# Mutating a nanobody against a bacterial toxin

The starting design was a 121-residue nanobody (VHH), modelled against a helical face of a bacterial toxin.

Starting design: EVQLLESGGGLVQPGGSLRLSCAASGFTYSILMMSWVRQAPGKGPEWVSGILGFSGRTYYADSVKGRFTISRDNSKNTLYLQMNSLRAEDTAVYYCARKPNPYANEPPYYRGQGTLVTVSS

Target toxin: MKEIELTPKAEEDLEAIWDYSFRQFGVVQADAYIGRIAAVFDVLAMHDIGTHRAELGEDICSLPVEQHMIYFVSSHSVVTIIRILSQSQDTARHEPWI

In silico complex, binder last:
């Protein structure tokens, strides 16, 4: 089972998602949504899944969750979560992680 | 192993103050929301306050805004809740929680045993 690491940008992304969810739906829904995203991190730690995204960078993979897309790189021992963006913002339009 | 230990509860008069502490250890994820949840006798759990781990932004339930202040000391891995202007309805067992979903499940790894606050004259 691999370890999960988040980049500073991925941590900021999660906080923005929680803040938006809290403002729109309150704490119960915000916590539940973050919980569903975090459960997918555990799946990534146990399984080699996701879509290769060579156009975004070498070794970058993505996996959808709910209304968002997780971007990550995976090694034998660690899954590094790079970004978590809305699915409407997906693809090469988001260049800041370069 | 994940451990959360609440302390600082006690008996206090209305209008009084208490400061709760939560010592945390054993976490491996880099992002977690820390929060305070309370449960009054015969009632369900109520979220009180939260602090985001990365930004440090703070949030409060309407019932405690202006009276309670959440903070953390990252060097001690400790969460605090300063409670001022306490009222009888603040009487509850107070828990700190480290997972973003403390209301959906009762996982013992991510919530401590609690500390009792009694506000009574």
């Amino acid at each position: 089972m691999k370890e999960i690491e988040l980049t500073p940008k991925a941590e900021e992304d999660l906080e923005a998602i929680w803040d938006y969810s809290f403002r729109q739906f309150g704490v119960v829904q915000a916590d539940a949504y973050i919980g569903r995203i975090a459960a997918v991190f555990d799946v990534l730690a146990m399984h080699d899944i996701g879509t290769h995204r060579a156009e975004l960078g070498e070794d970058i993979c993505s996996l959808p969750v709910e209304q968002h897309m997780i971007y990550f790189v995976s090694s034998h021992s660690v899954v590094t979560i790079i970004r978590i963006l809305s699915q409407s913002q997906d693809t090469a339009r988001h260049e800041p992680w370069i | 192993e994940v451990q959360l230990l609440e302390s600082g509860g006690g008996l206090v008069q209305p209008g009084g103050s208490l400061r709760l502490s939560c010592a945390a250890s054993g976490f491996t994820y880099s992002i977690l929301m820390m929060s305070w949840v309370r449960q009054a006798p015969g009632k369900g759990p109520e979220w009180v306050s939260g602090i985001l781990g990365f930004s440090g932004r703070t949030y409060y339930a309407d019932s405690v805004k202006g009276r309670f202040t959440i903070s953390r000391d990252n060097s001690k891995n400790t969460l605090y809740l300063q409670m001022n202007s306490l009222r009888a309805e603040d009487t509850a067992v107070y828990y700190c929680a480290r997972k973003p979903n403390p209301y959906a499940n009762e996982p013992p790894y991510y919530r401590g045993q609690g500390t009792l606050v009694t506000v009574s004259s």

CDR2 made most of the initial contacts. Binder L52, F54 and S55 gathered around target E15, while binder Y59 lay against target W18 and F22 and hydrogen-bonded to target D19. Binder M33 in CDR1 also touched target W18, and framework W47 covered target F22 and V27. In CDR3, P100 rested on target D31.

All structures and outcomes here were computed, not measured, with each effect judged by comparing predicted interfaces. Numbering runs sequentially along each chain and follows no antibody scheme. Residues belong to the binder unless marked as the target's.

## K99→D

K99→D was predicted to bind far worse than the starting design. This CDR3 lysine had no consistent target contact, and with aspartate the nanobody could not be placed reliably, so the contacts did not explain the loss.

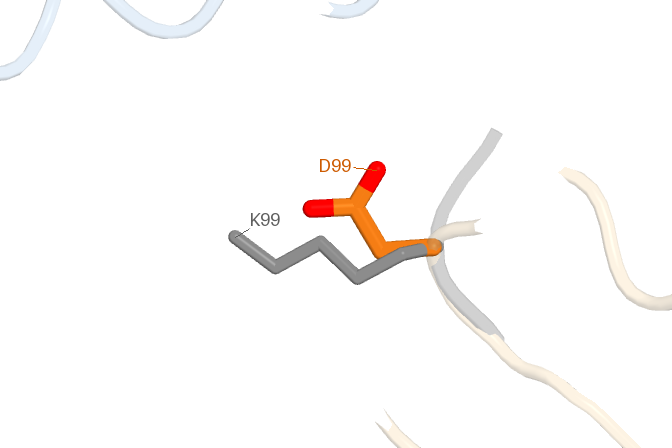
K99→D is overlaid on the earlier pose, with the old side chain gray and the new one orange; target residues, blue in other close-ups, are too distant to appear. The close-ups each come from a single predicted structure, whose polar contacts are dashed; the discussion ignores those that don't recur across predictions.

## S55→R

Predicted binding also fell sharply with S55→R in CDR2. Serine had hydrogen-bonded to target E15 through both its backbone and its side chain, whereas the variant had no dependable pose. Although arginine complements glutamate in charge, it was probably too large for this close-fitting arrangement.

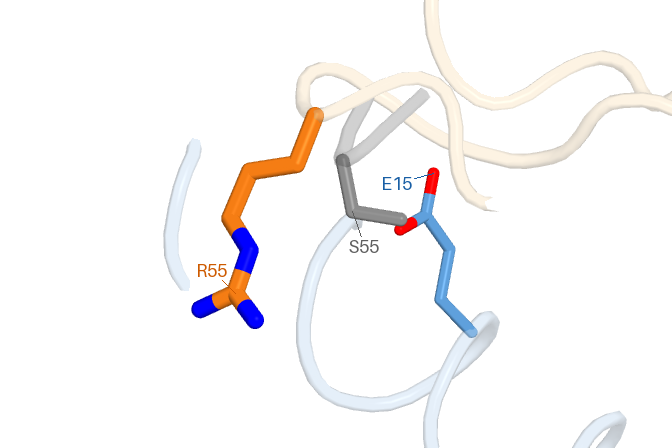
S55→R is superimposed on the earlier pose beside target E15.

## G53→Y/P102→A

The double mutation G53→Y/P102→A was predicted to bind far better and became the running best. Position 53 in CDR2 only grazed target E15, before and after. In CDR3, P102 had lacked a stable contact, but A102 settled against the hydrophobic target residues I4 and F41. The pose shifted, bringing L32 onto target W18 and N101 onto target L6 and L14.

Removing proline may have let the loop reach this nonpolar patch, but neither mutation was tested alone, so the credit could not be divided. Both were carried forward.

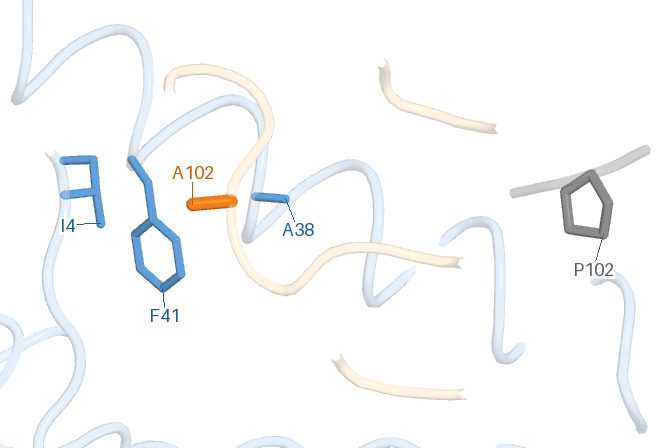
P102→A is shown with target I4, A38 and F41, with the old binder laid onto the new pose.

## K99→D on the G53→Y/P102→A background

On this background, K99→D was predicted to bind worse than the running best. Lysine now lay against target D31, which aspartate scarcely reached. The pose moved, and although P100 picked up target D31, S30 lost a hydrogen bond to target E11 and N101 left target L6 and L14. Repulsion between the two aspartates plausibly displaced the loop.

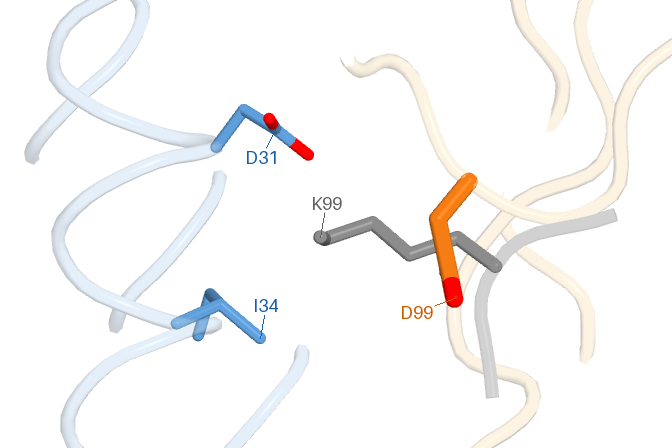
K99→D appears with target D31 and I34.

## L52→R

The L52→R variant was predicted to bind much worse. This CDR2 leucine had rested against target E15, and no reliable pose emerged with arginine. A long, charged side chain may have been hard to accommodate against the helix, even beside an acidic residue.

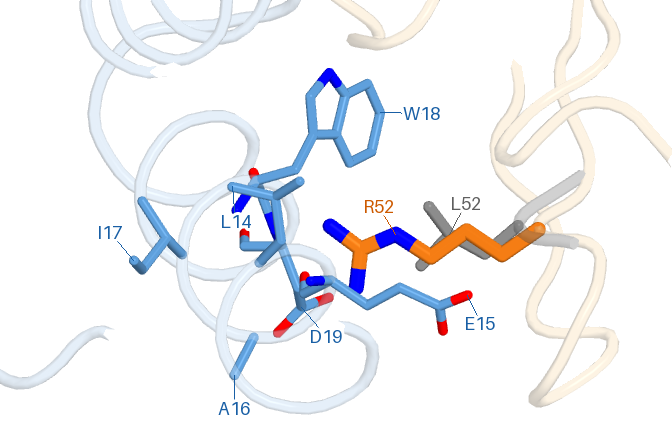
L52→R is overlaid on the earlier pose alongside target residues L14 through D19.

## L52→Q

Glutamine at the same site, L52→Q, gave worse predicted binding. It kept the contact with target E15 and added a hydrogen bond to that residue's backbone, while Y103 gained target L6. However, L32 lost its packing against target E15, W18 and I34. The new bond apparently did not repay that loss, suggesting that leucine helped support the neighbouring nonpolar contacts.

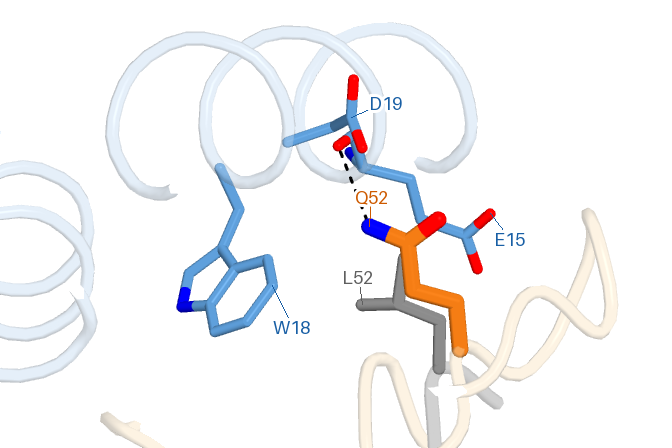
L52→Q is drawn with target E15, W18 and D19.

## Y103→D

Y103→D in CDR3 was predicted to bind worse. Tyrosine had covered target G35 and A38, small residues that leave room for a ring on the helix surface. Aspartate merely brushed target D42, a like charge. A102 also lost target I4, and N105 lost its hydrogen bond to that residue's backbone, so the ring may have steadied the surrounding loop.

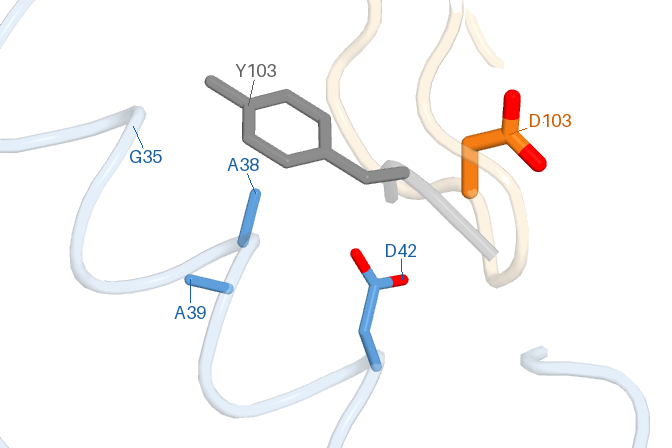
Y103→D is shown near target G35, A38, A39 and D42.

## Y59→H

With Y59→H, the nanobody was predicted to bind far worse. Histidine preserved the contacts with target W18 and F22 and the hydrogen bond to target D19, but no longer packed against that aspartate. Farther away, N101 lost target L6 and L14, and A102 lost target I4. The smaller ring may have altered how the whole nanobody sat, loosening CDR3.

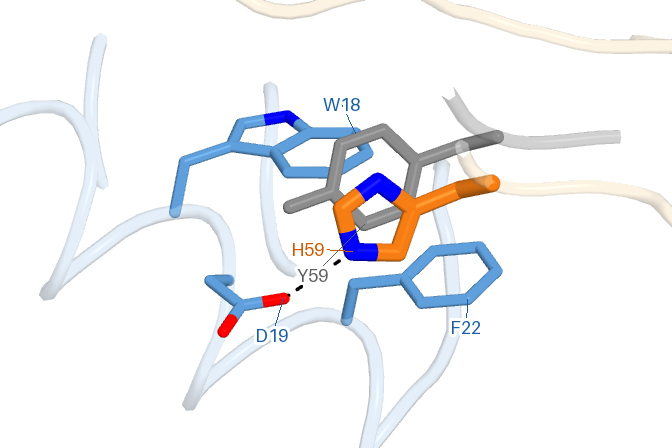
Y59→H appears beside target W18, D19 and F22.

## F54→Y

F54→Y left predicted binding about the same and was not kept. Tyrosine retained phenylalanine's contact with target E12 and its backbone hydrogen bond to target E15, adding a hydrogen bond to the former and packing against the latter. Such a surface bond may gain little when water can satisfy the same groups.

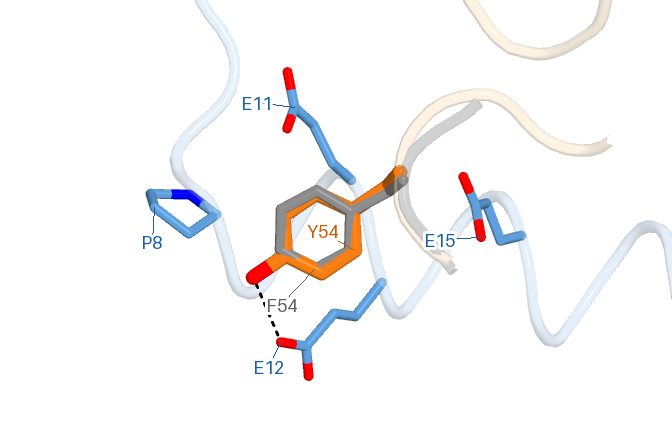
F54→Y is drawn with target P8, E11, E12 and E15.

## F54→Q

F54→Q was predicted to bind better and joined the running best. Glutamine exchanged the contact with target E12 for packing against target E11 and E15. The backbone hydrogen bond to target E15 survived, though L32 lost target W18. A flexible polar side chain probably suited this cluster of glutamates better than either aromatic ring.

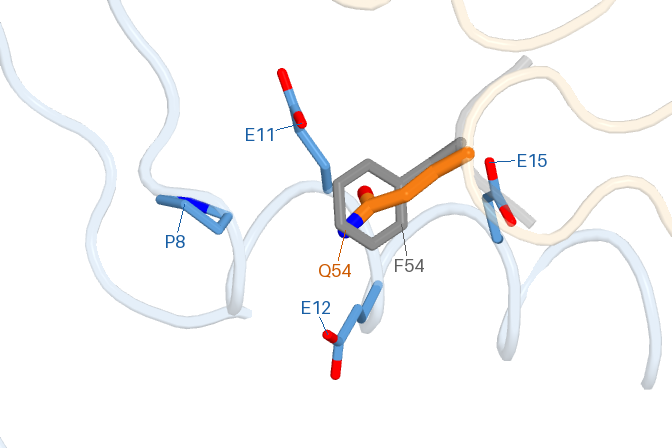
F54→Q is shown among target P8, E11, E12 and E15.

## A104→N

Predicted binding improved with A104→N, which was also carried forward. Alanine had touched target D42 and hydrogen-bonded to it through its backbone. Asparagine instead lay against target I4 and bonded to that residue's backbone, while Y103 lost target G35. An amide can pair with the exposed backbone of a strand, which may have anchored CDR3 more securely.

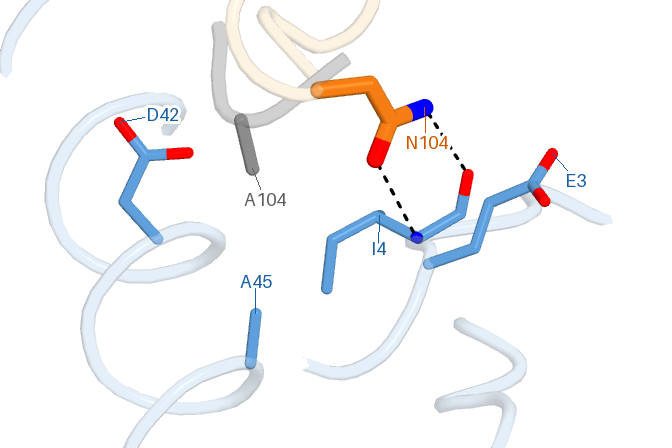
A104→N appears with target E3, I4, D42 and A45.

## Y29→R

The CDR1 variant Y29→R was predicted to bind about as well as the running best, and tyrosine stayed. Packing against target E3 gave way to a salt bridge with the same residue. The charge pair seemingly offered no more than the ring it replaced.

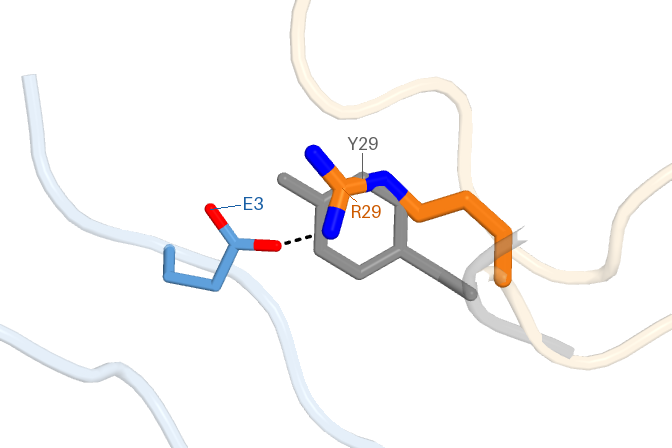
Y29→R is shown next to target E3.

## M33→I/Y59→E

Together, M33→I/Y59→E gave far worse predicted binding. Isoleucine touched target W18 as methionine had. Glutamate at 59 kept target F22 and formed a salt bridge with target R23, but lost target W18 and put a negative charge near target D19, tyrosine's former hydrogen-bond partner.

L52 gained target D19, while N101 and A102 lost their hold on target L6, L14 and I4. The chemistry pointed toward position 59, although this variant could not separate the two mutations.

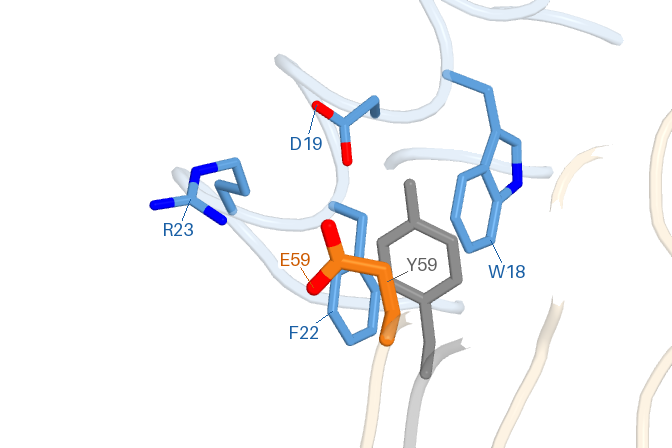
Y59→E is drawn with target W18, D19, F22 and R23.

## Y103→D with Q54 and N104 present

Repeated on the newer running best, Y103→D was predicted to bind far worse. The ring's contact with target A38 disappeared, leaving aspartate only a glancing contact with target I4. K99 gained a salt bridge with target D31, but this did not rescue the variant. On both backgrounds, a short acid seemed a poor match for this nonpolar spot near target D42.

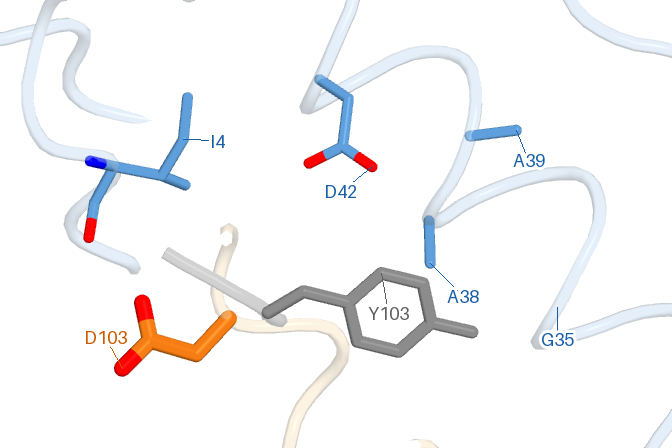
Y103→D appears with target I4, G35, A38, A39 and D42.

## N105→P

A large drop in predicted binding followed N105→P. Asparagine had only skimmed target M1, and proline made no lasting contact, but the neighbouring N104 lost both its packing and its hydrogen bond with target I4. Proline restricts the backbone and probably prevented the loop shape that N104 needed.

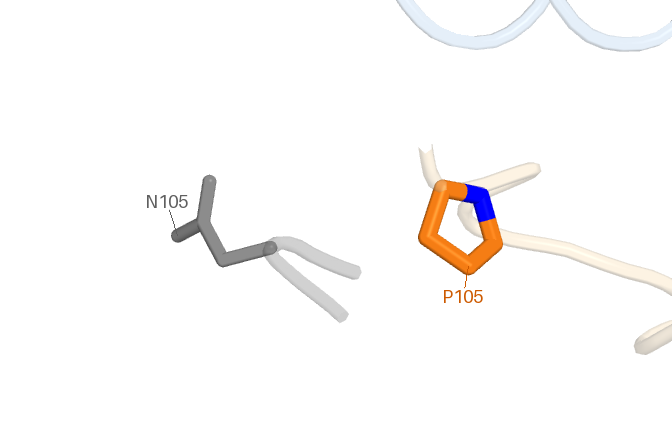
N105→P is shown with the old binder laid onto the new pose and no target residue near enough to draw.

## Y59→L

Y59→L was predicted to bind much worse. Leucine still touched target W18 and F22, and L32 regained target W18, but both the packing and the hydrogen bond with target D19 were gone. Hydrophobic contact alone appeared insufficient. Of the residues tried here, only tyrosine lay against all three target side chains.

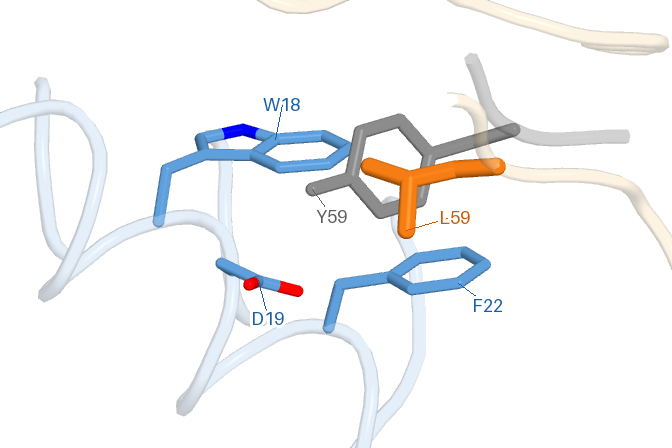
Y59→L is drawn beside target W18, D19 and F22.

## S30→T

S30→T made little difference to predicted binding and was not retained. This CDR1 serine had hardly reached target E11, whereas threonine packed against it and formed a hydrogen bond. The contacts did not explain why this brought no gain.

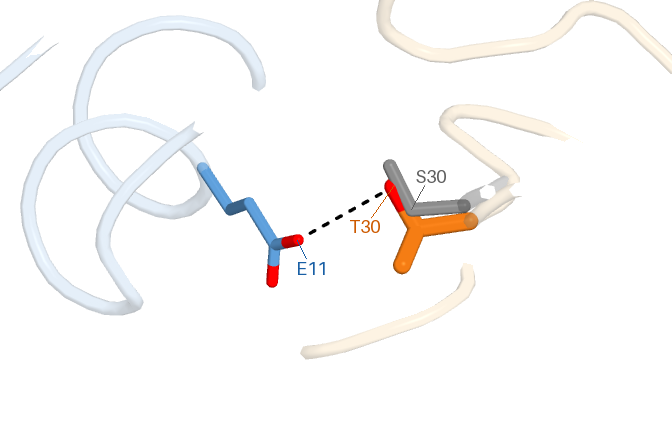
S30→T appears next to target E11.

## N101→H

The nanobody carrying N101→H was predicted to bind worse. Histidine kept asparagine's contacts with target L6 and L14 and also reached target E11. No lost contact accounted for the result, though the larger ring may have fitted less comfortably between the target's strand and helix.

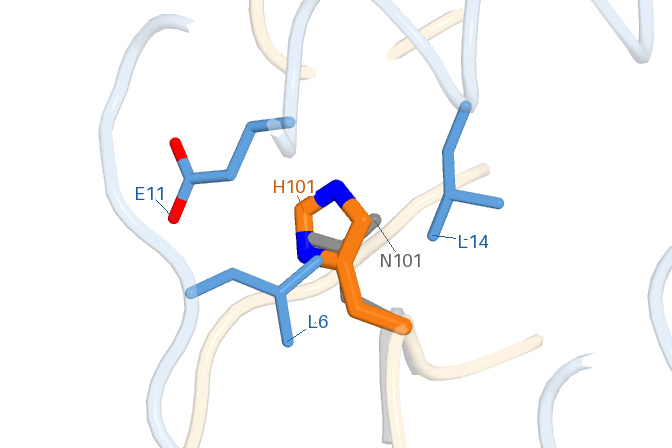
N101→H is shown with target L6, E11 and L14.

## K99→R/N101→F

For K99→R/N101→F, predicted binding was worse than for the running best. Arginine kept the contact with target D31 and added a salt bridge to it. Phenylalanine, like histidine, touched target E11 as well as target L6 and L14. Crowding at 101 would fit both ring substitutions, but a cost from arginine could not be excluded.

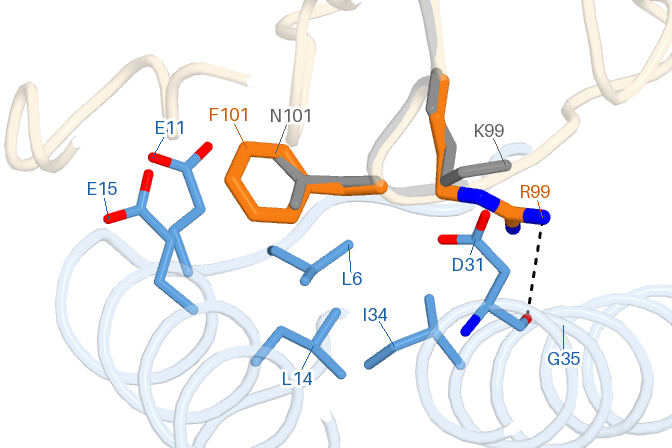
K99→R/N101→F is drawn with target L6, E11, L14, E15, D31, I34 and G35.

## G53→Y/F54→Q/P102→A/A104→N

The best design overall carried G53→Y/F54→Q/P102→A/A104→N. It was predicted to bind far better than the start, with a confidently modelled interface.

Final design: EVQLLESGGGLVQPGGSLRLSCAASGFTYSILMMSWVRQAPGKGPEWVSGILYQSGRTYYADSVKGRFTISRDNSKNTLYLQMNSLRAEDTAVYYCARKPNAYNNEPPYYRGQGTLVTVSS

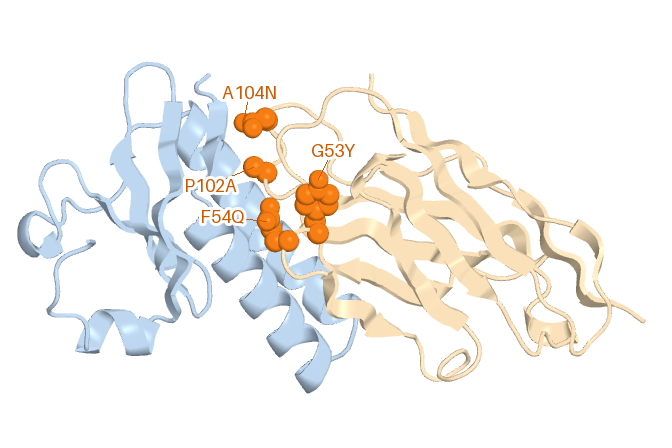
The whole final complex shows the target in pale blue and the binder in pale orange, with side chains that differ from the start as orange spheres.

## What this target wants from a binder

The predictions favored a binder that held both the target helix spanning E11 to R23 and the target strand around I4. On the helix, position 59 did best as tyrosine, combining a ring against target W18 and F22 with a hydrogen bond to target D19. M33 and W47 added nonpolar contacts on the same face. Around target E15, the preferred residues were leucine at 52, a small hydrogen-bonding serine at 55 and a flexible glutamine at 54, which also bonded to target E11 in the final model. The backbone of residues 53 to 55 supplied further hydrogen bonds to target E15.

In CDR3, the predictions favored lysine at 99 beside target D31, compact asparagine at 101 against target L6 and L14, and tyrosine at 103 over target A38. Target I4 was best met by asparagine at 104 and alanine at 102, the latter tested only together with Y53.

They disfavored acids at 99 and 103, arginine at 52 or 55, glutamine at 52, rings at 101, proline at 105 and every replacement tried for Y59. Extra hydrogen bonds or salt bridges at 29 and 30 brought no predicted gain. Although the site was rich in acidic residues, side-chain fit and loop shape appeared to matter more than added positive charge.